The target is dynein light chain roadblock.

Target sequence: MAEVDEIVKRLQAQKGVEGVIIANSEGIAIRSTLEDQHTVQYVALIQPLLVKAKKMLLEMDPSDDFTYLRVRTEKNEIIITADKEYFMVAIQKPAP

Starting nanobody, numbered sequentially along the chain: QVQLVETGGGLVQAGGSLRLSCAASGSTDRIRINGWFRQAPGKEREFVATILAKSGSTYYADSVKGRFTISRDNGKNMVYLQMHSLKPEDTAIYYCAAYARDKKDPDFLPFYWGQGTQVTVSS

Predicted structure:
């Protein structure tokens, strides 16, 4: 998938990005710059999280639209975007 | 380049047990991750379990934790899913799956499925 390859390269070049995963909507990883264990863990855990986040937004404000989910931890920031066919995960150092 | 064939599906009573098997052939040396997915009638395919080929580390969907065990026999190119305490909601087509890593593009994860095996759990 040339389009997916381009997106991964662009995201990985962003400041502070340490890893990128692209998965399809069924939770099948397509590309990952992370090692195998983290690839599997992120995809398996994030898919149901993303479903819940979208449902929450729909209930709270159906006139709004989901763009991305950001999870900030002590060590990093996890940015999750999705469309109909794919979701993307970026692992980034926290911005100051 | 990798072929996967599932066996062991069937009809079982609720509370029962079943063991699924997956035989891998072809370029099996490139497999890094083995797994199982399932698809219930009218639903999307969902993740069930994975096992890393190198370390043997496993990971499970919440819905099957404590009931299902994935294992791998490296010498025979076999992957298993041992299922216990089966429930009617476990009824699905179960697909054996494998990820490889490409040598020239190590971030790309070629993905392979089998044809699936039906598991039906009656109440």
């Amino acid at each position: 998938m040339a389009e997916v390859d381009e997106i991964v390269k662009r995201l990985q070049a962003q400041k502070g990005v340490e890893g990128v995963i692209i998965a399809n909507s069924e939770g099948i990883a397509i590309r990952s710059t992370l090692e195998d264990q983290h690839t599997v863990q992120y995809v398996a855990l994030i898919q149901p999280l993303l479903v819940k986040a979208k449902k929450m937004l729909l209930e709270m404000d159906p006139s709004d639209d989901f763009t991305y989910l950001r999870v900030r931890t002590e060590k990093n920031e996890i940015i999750i975007t999705a469309d109909k066919e794919y979701f993307m995960v970026a692992i980034q150092k926290p911005a100051p | 380049q990798v072929q996967l064939v599932e066996t062991g599906g069937g009809l079982v009573q609720a509370g029962g047990s079943l063991r699924l098997s997956c035989a891998a052939s072809g370029s099996t040396d490139r497999i890094r991750i083995n797994g199982w997915f399932r698809q219930a009638p009218g639903k999307e395919r969902e993740f069930v379990a994975t096992i890393l080929a190198k370390s043997g580390s496993t990971y499970y969907a919440d819905s099957v934790k404590g009931r299902f065990t994935i294992s791998r026999d490296n010498g025979k190119n076999m992957v298993y899913l041992q299922m216990h305490s089966l429930k009617p909601e476990d009824t699905a087509i179960y697909y054996c799956a494998a990820y490889a890593r490409d040598k020239k593009d190590p971030d790309f994860l070629p993905f392979y499925w089998g044809q699936g095996t039906q598991v039906t759990v009656s109440s």

All the structures here are computer models, and the effects on binding are predicted from them rather than measured.

## Mutant 1: D107T and F108V

We begin in the binder's CDR3. D107 shares a backbone hydrogen bond with target S32 and packs against S32 and T33, while F108 rests on target I30.

The pair is predicted to strengthen binding, so we carry both forward. T107 keeps the aspartate's contacts, V108 lies against target R31, and binder D105 loses its salt bridge to R31. Threonine and valine favor extended backbones, which may suit pairing with this target strand, though we can't credit either alone.

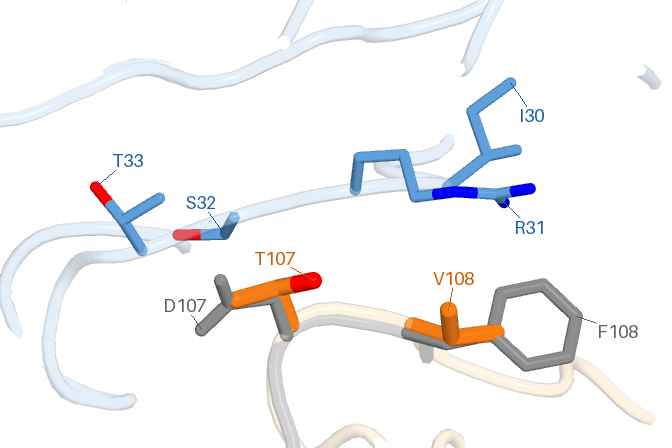
D107T and F108V near target I30 to T33, with old side chains gray, new ones orange and target residues blue. Dashes in these pictures mark polar contacts in a single prediction; some don't hold up in repeat predictions, and the text doesn't count them.

## Mutant 2: R32K and T107L

The binder's R32, in CDR1, forms a salt bridge with target D36, and T107 lies along target S32 and T33.

Predicted binding is sharply reduced, and no reliable pose emerges. Lysine keeps the charge but lacks arginine's broad hydrogen-bonding head, and leucine is bulkier than threonine. Either could be responsible.

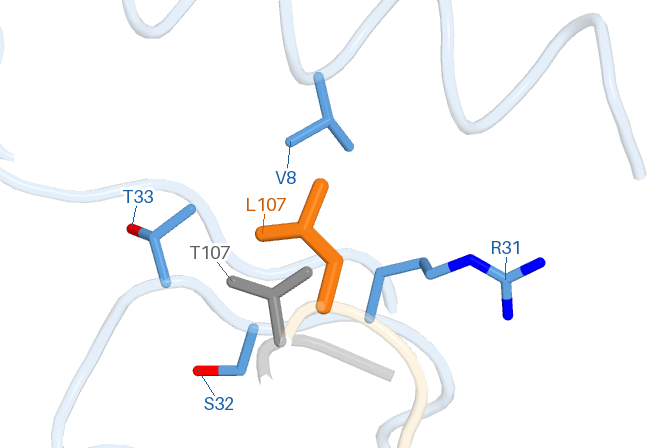
T107L beside target V8, R31, S32 and T33.

## Mutant 3: R32K and L52Y

The same lysine now comes with a CDR2 change. Binder R32 pairs with target D36, and L52 packs against helical D36 and Q37.

This mutant ranks far worse, with its placement uncertain. Tyrosine may crowd the helix, but the lysine could also account for the loss.

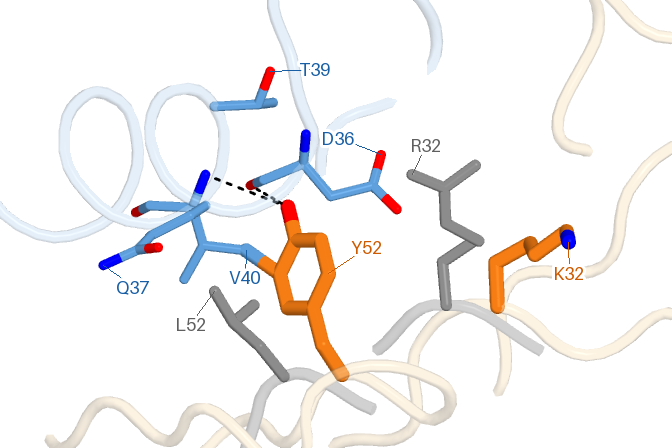
L52Y and R32K with target D36, Q37, T39 and V40.

## Mutant 4: T107S and L109R

Both binder residues make backbone hydrogen bonds to the target strand, T107 to S32 and L109 to I30. The leucine also packs along I30, R31 and S32.

The changes are predicted to be strongly deleterious, and the model can't settle on a pose. Arginine brings positive charge near target R31 in place of a hydrophobic side chain, while serine gives up a methyl group. Both are plausible costs.

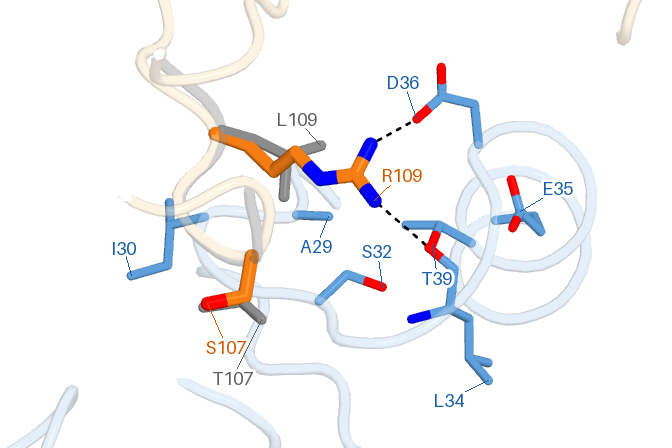
L109R and T107S near target I30, S32 and D36.

## Mutant 5: R101V and T107S

R101, in CDR3, hydrogen-bonds to target T39 and the backbone of S32 and L34, and forms a salt bridge with D36. T107 sits nearby on target S32 and T33.

We see a large drop in predicted binding and no trustworthy pose. Valine's side chain can make none of those polar bonds, a likely explanation, although the serine may contribute.

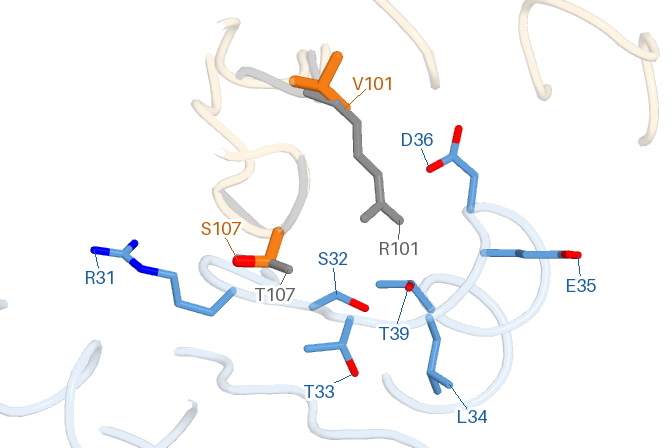
T107S and R101V with target S32, L34, D36 and T39.

## Mutant 6: T107I and F111P

In CDR3, T107 contacts target S32 and T33, and F111 covers I28 in a target loop.

This combination is predicted to weaken binding greatly, leaving no dependable pose. Proline removes the ring and constrains the backbone, while isoleucine replaces a hydroxyl with hydrocarbon. We can't separate their effects.

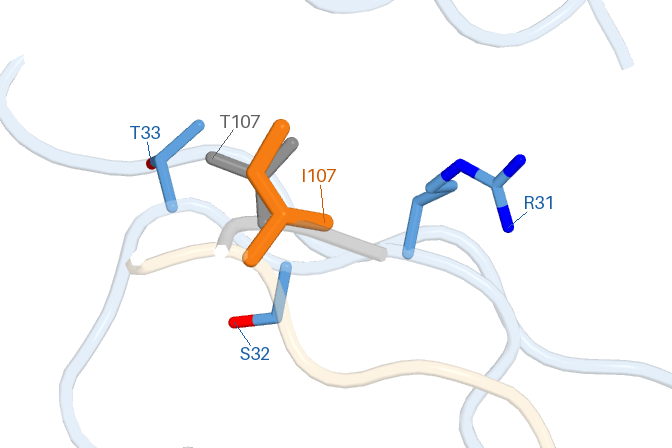
T107I beside target R31, S32 and T33.

## Mutant 7: Y59W and T107P

Y59, in CDR2, hydrogen-bonds to target Q37 and Q41 and packs on V40 and Q41. T107 touches target S32 and T33.

The mutant ranks much worse. W59 lies against target Q41, A44 and L45 without the hydrogen bonds. P107 keeps the backbone bond but loses its packing, and binder P106 now meets target D5, V8 and K9. Those additions apparently don't repay the losses.

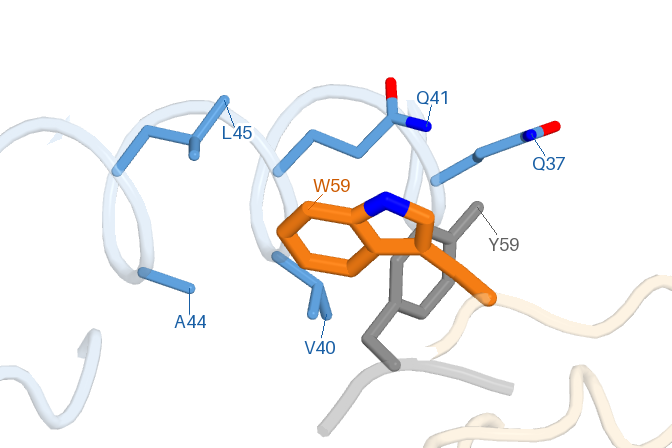
Y59W against target Q37, V40, Q41, A44 and L45.

## Mutant 8: Y99W and F111L

These CDR3 aromatics both touch target I28. Y99 also packs against A29 and hydrogen-bonds to its backbone.

Predicted binding is greatly reduced. Both replacements still reach I28, and W99 keeps the hydrogen bond but no longer packs on A29. Binder L109 gains target A29 and loses S32. These modest shifts don't explain so large a drop.

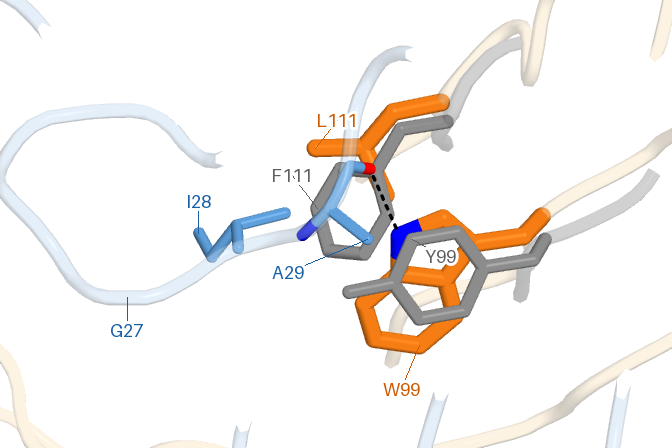
Y99W and F111L around target G27, I28 and A29.

## Mutant 9: T50R and R101Y

T50, in CDR2, rests on target V40, while R101 bonds to target S32, L34, D36 and T39.

Together they are predicted to diminish binding severely, and no convincing pose is found. A long, charged arginine probably fits poorly against valine, and tyrosine can't supply the salt bridge.

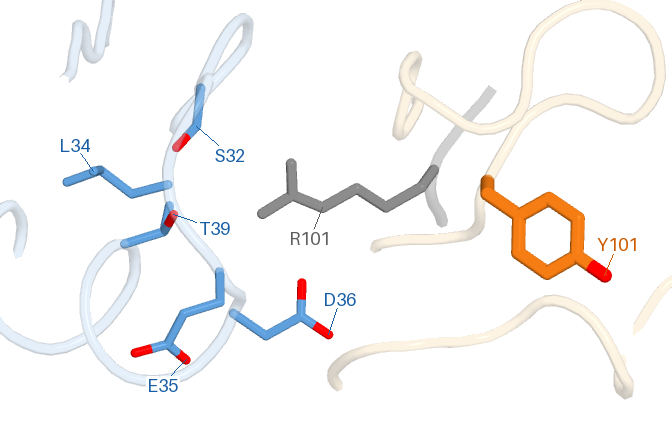
R101Y near target S32, L34, D36 and T39, with the mutant laid onto the earlier design's pose.

## Mutant 10: R101Q and P106S

Here R101, a partner of target D36, changes along with CDR3's P106, which only grazes target S32.

The result ranks far worse, with no settled pose. Glutamine can donate hydrogen bonds but is shorter and neutral, so polarity alone may be insufficient. Losing proline could also loosen the loop.

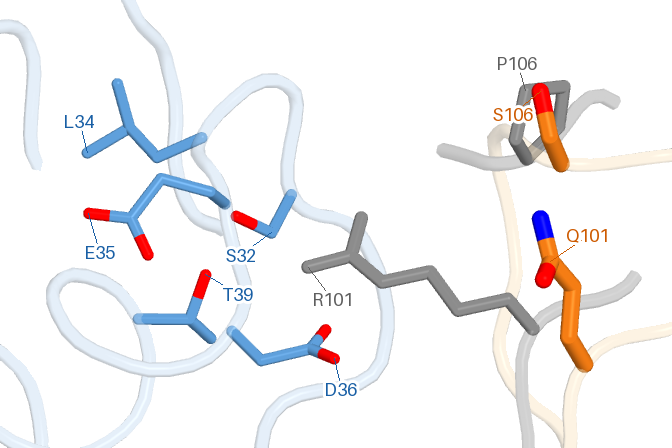
R101Q and P106S near target S32, L34 and D36, superposed on the earlier design's pose.

## Mutant 11: R101F and F111I

Binder R101 ties into the target's S32 to T39 stretch, and F111 lies over target I28.

Predicted binding falls steeply, and the pose is unresolved. Phenylalanine offers bulk without hydrogen-bond donors or charge, and isoleucine may cover I28 less well than a ring.

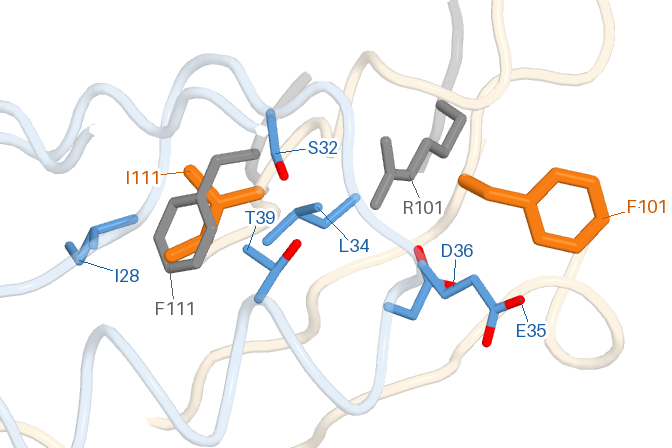
R101F and F111I with target I28, S32, L34, D36 and T39.

## Mutant 12: R101M and L109I

We start from R101's polar bonds around target D36 and L109's packing along target I30 to S32.

This pair is predicted to be highly deleterious, again without a credible pose. Methionine is long and flexible but uncharged. Every replacement of R101 has gone this way, which suggests the arginine matters, although each came with another change.

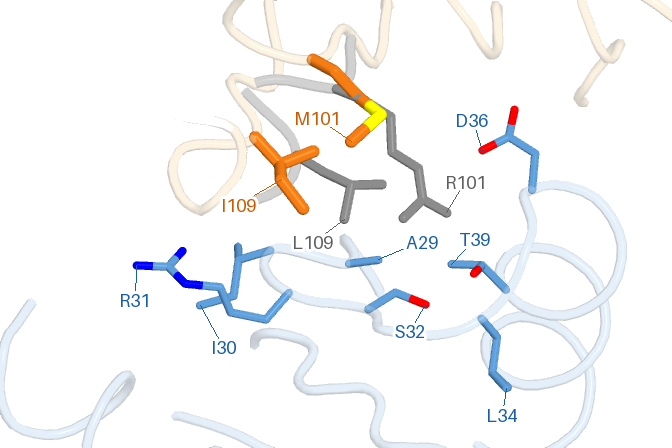
L109I and R101M near target I30, S32 and D36, overlaid on the earlier design's pose.

## Mutant 13: Y99G and L109P

Binder Y99 contacts target I28 and A29, and L109 pairs its backbone with target I30.

The mutant ranks much worse and can't be placed reliably. Glycine leaves no side chain against I28, and proline lacks the backbone NH, which may disrupt strand pairing.

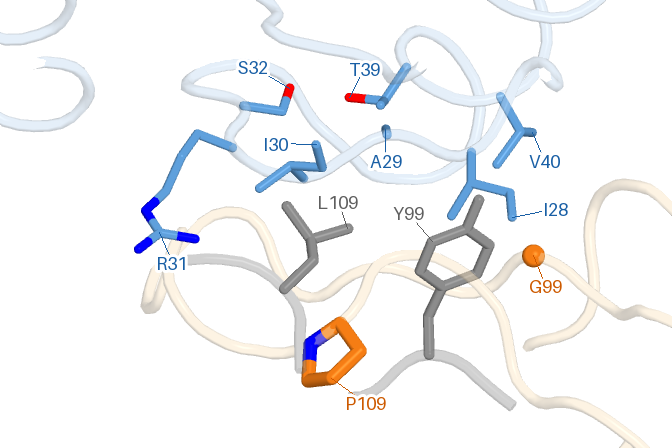
L109P and Y99G with target I28 to S32, T39 and V40.

## Mutant 14: L52N and L109S

Binder L52 leans on target D36 and Q37, and L109 on target I30 to S32.

These changes are predicted to weaken binding drastically, and no clear pose remains. Both swap leucine for something small and polar, so lost hydrophobic packing is a reasonable guess.

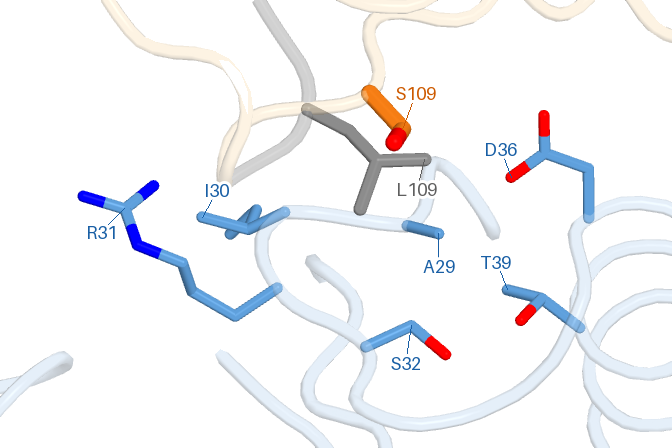
L109S near target I30, R31, S32 and T39.

## Mutant 15: Y99M and F111Y

We return to the binder residues on target I28: F111, and Y99, which also packs on target A29 and bonds to its backbone.

The pair is predicted to boost binding, and this becomes the best design so far. M99 keeps only the I28 contact, while Y111 reaches both I28 and I30. The A29 hydrogen bond thus seems dispensable. Flexible methionine may let the neighboring ring cover more hydrophobic surface, though neither change is tested alone.

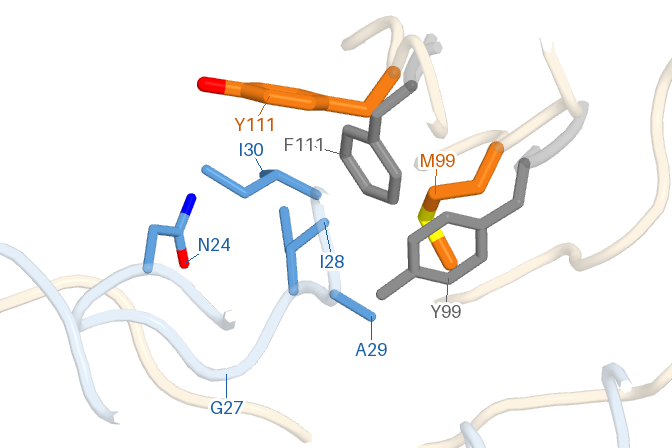
Y99M and F111Y with target N24 and G27 to I30.

## Mutant 16: S55N and L109I

S55, in CDR2, has no consistent contact with the target. L109 packs on target I30 to S32 and bonds to I30's backbone.

Against the best design so far, predicted binding is reduced. N55 gains a hydrogen bond to target Q37. I109 keeps the backbone bond but trades S32 for A29. Isoleucine's branching may fit this strand less well, though the asparagine could carry its own cost.

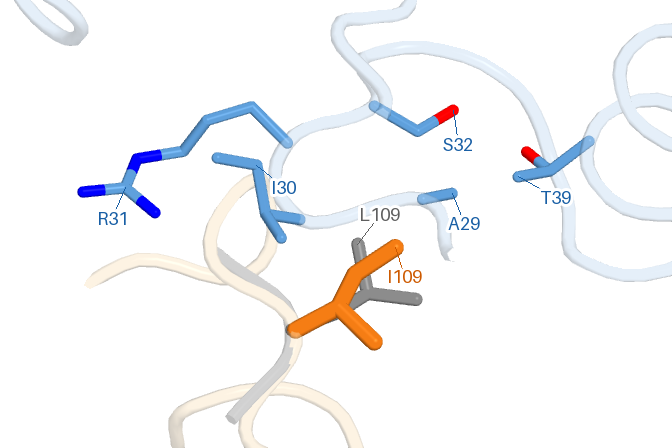
L109I beside target A29 to S32 and T39.

## What the target wants

The best design overall is mutant 15, carrying Y99M, D107T, F108V and F111Y. It ranks far better than the start, with a confidently modelled interface.

Final sequence: QVQLVETGGGLVQAGGSLRLSCAASGSTDRIRINGWFRQAPGKEREFVATILAKSGSTYYADSVKGRFTISRDNGKNMVYLQMHSLKPEDTAIYYCAAMARDKKDPTVLPYYWGQGTQVTVSS

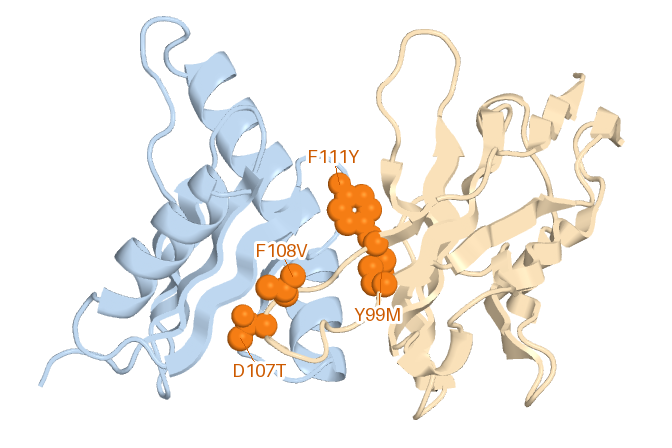
The final complex, with the target pale blue, the binder pale orange and side chains that differ from the start as orange spheres.

The predictions favor a CDR3 that pairs backbones with target I30 and S32, using leucine at 109 and compact, branched threonine and valine at 107 and 108. Around target I28 they favor hydrophobic cover from binder M99 and Y111, supported by framework F37 and W113.

At target D36 they favor arginines at binder positions 32 and 101, the latter also bonding to T39 and nearby backbone. Binder I33, F47, L52 and Y59 pack along that helix, and framework R45 forms a salt bridge with target E26.

Since the changes came in pairs, the warnings are inferences. The predictions argue against replacing either arginine at D36, losing the ring at 111, putting proline at 107 or 109, or exchanging the leucines at 52 and 109 for polar residues.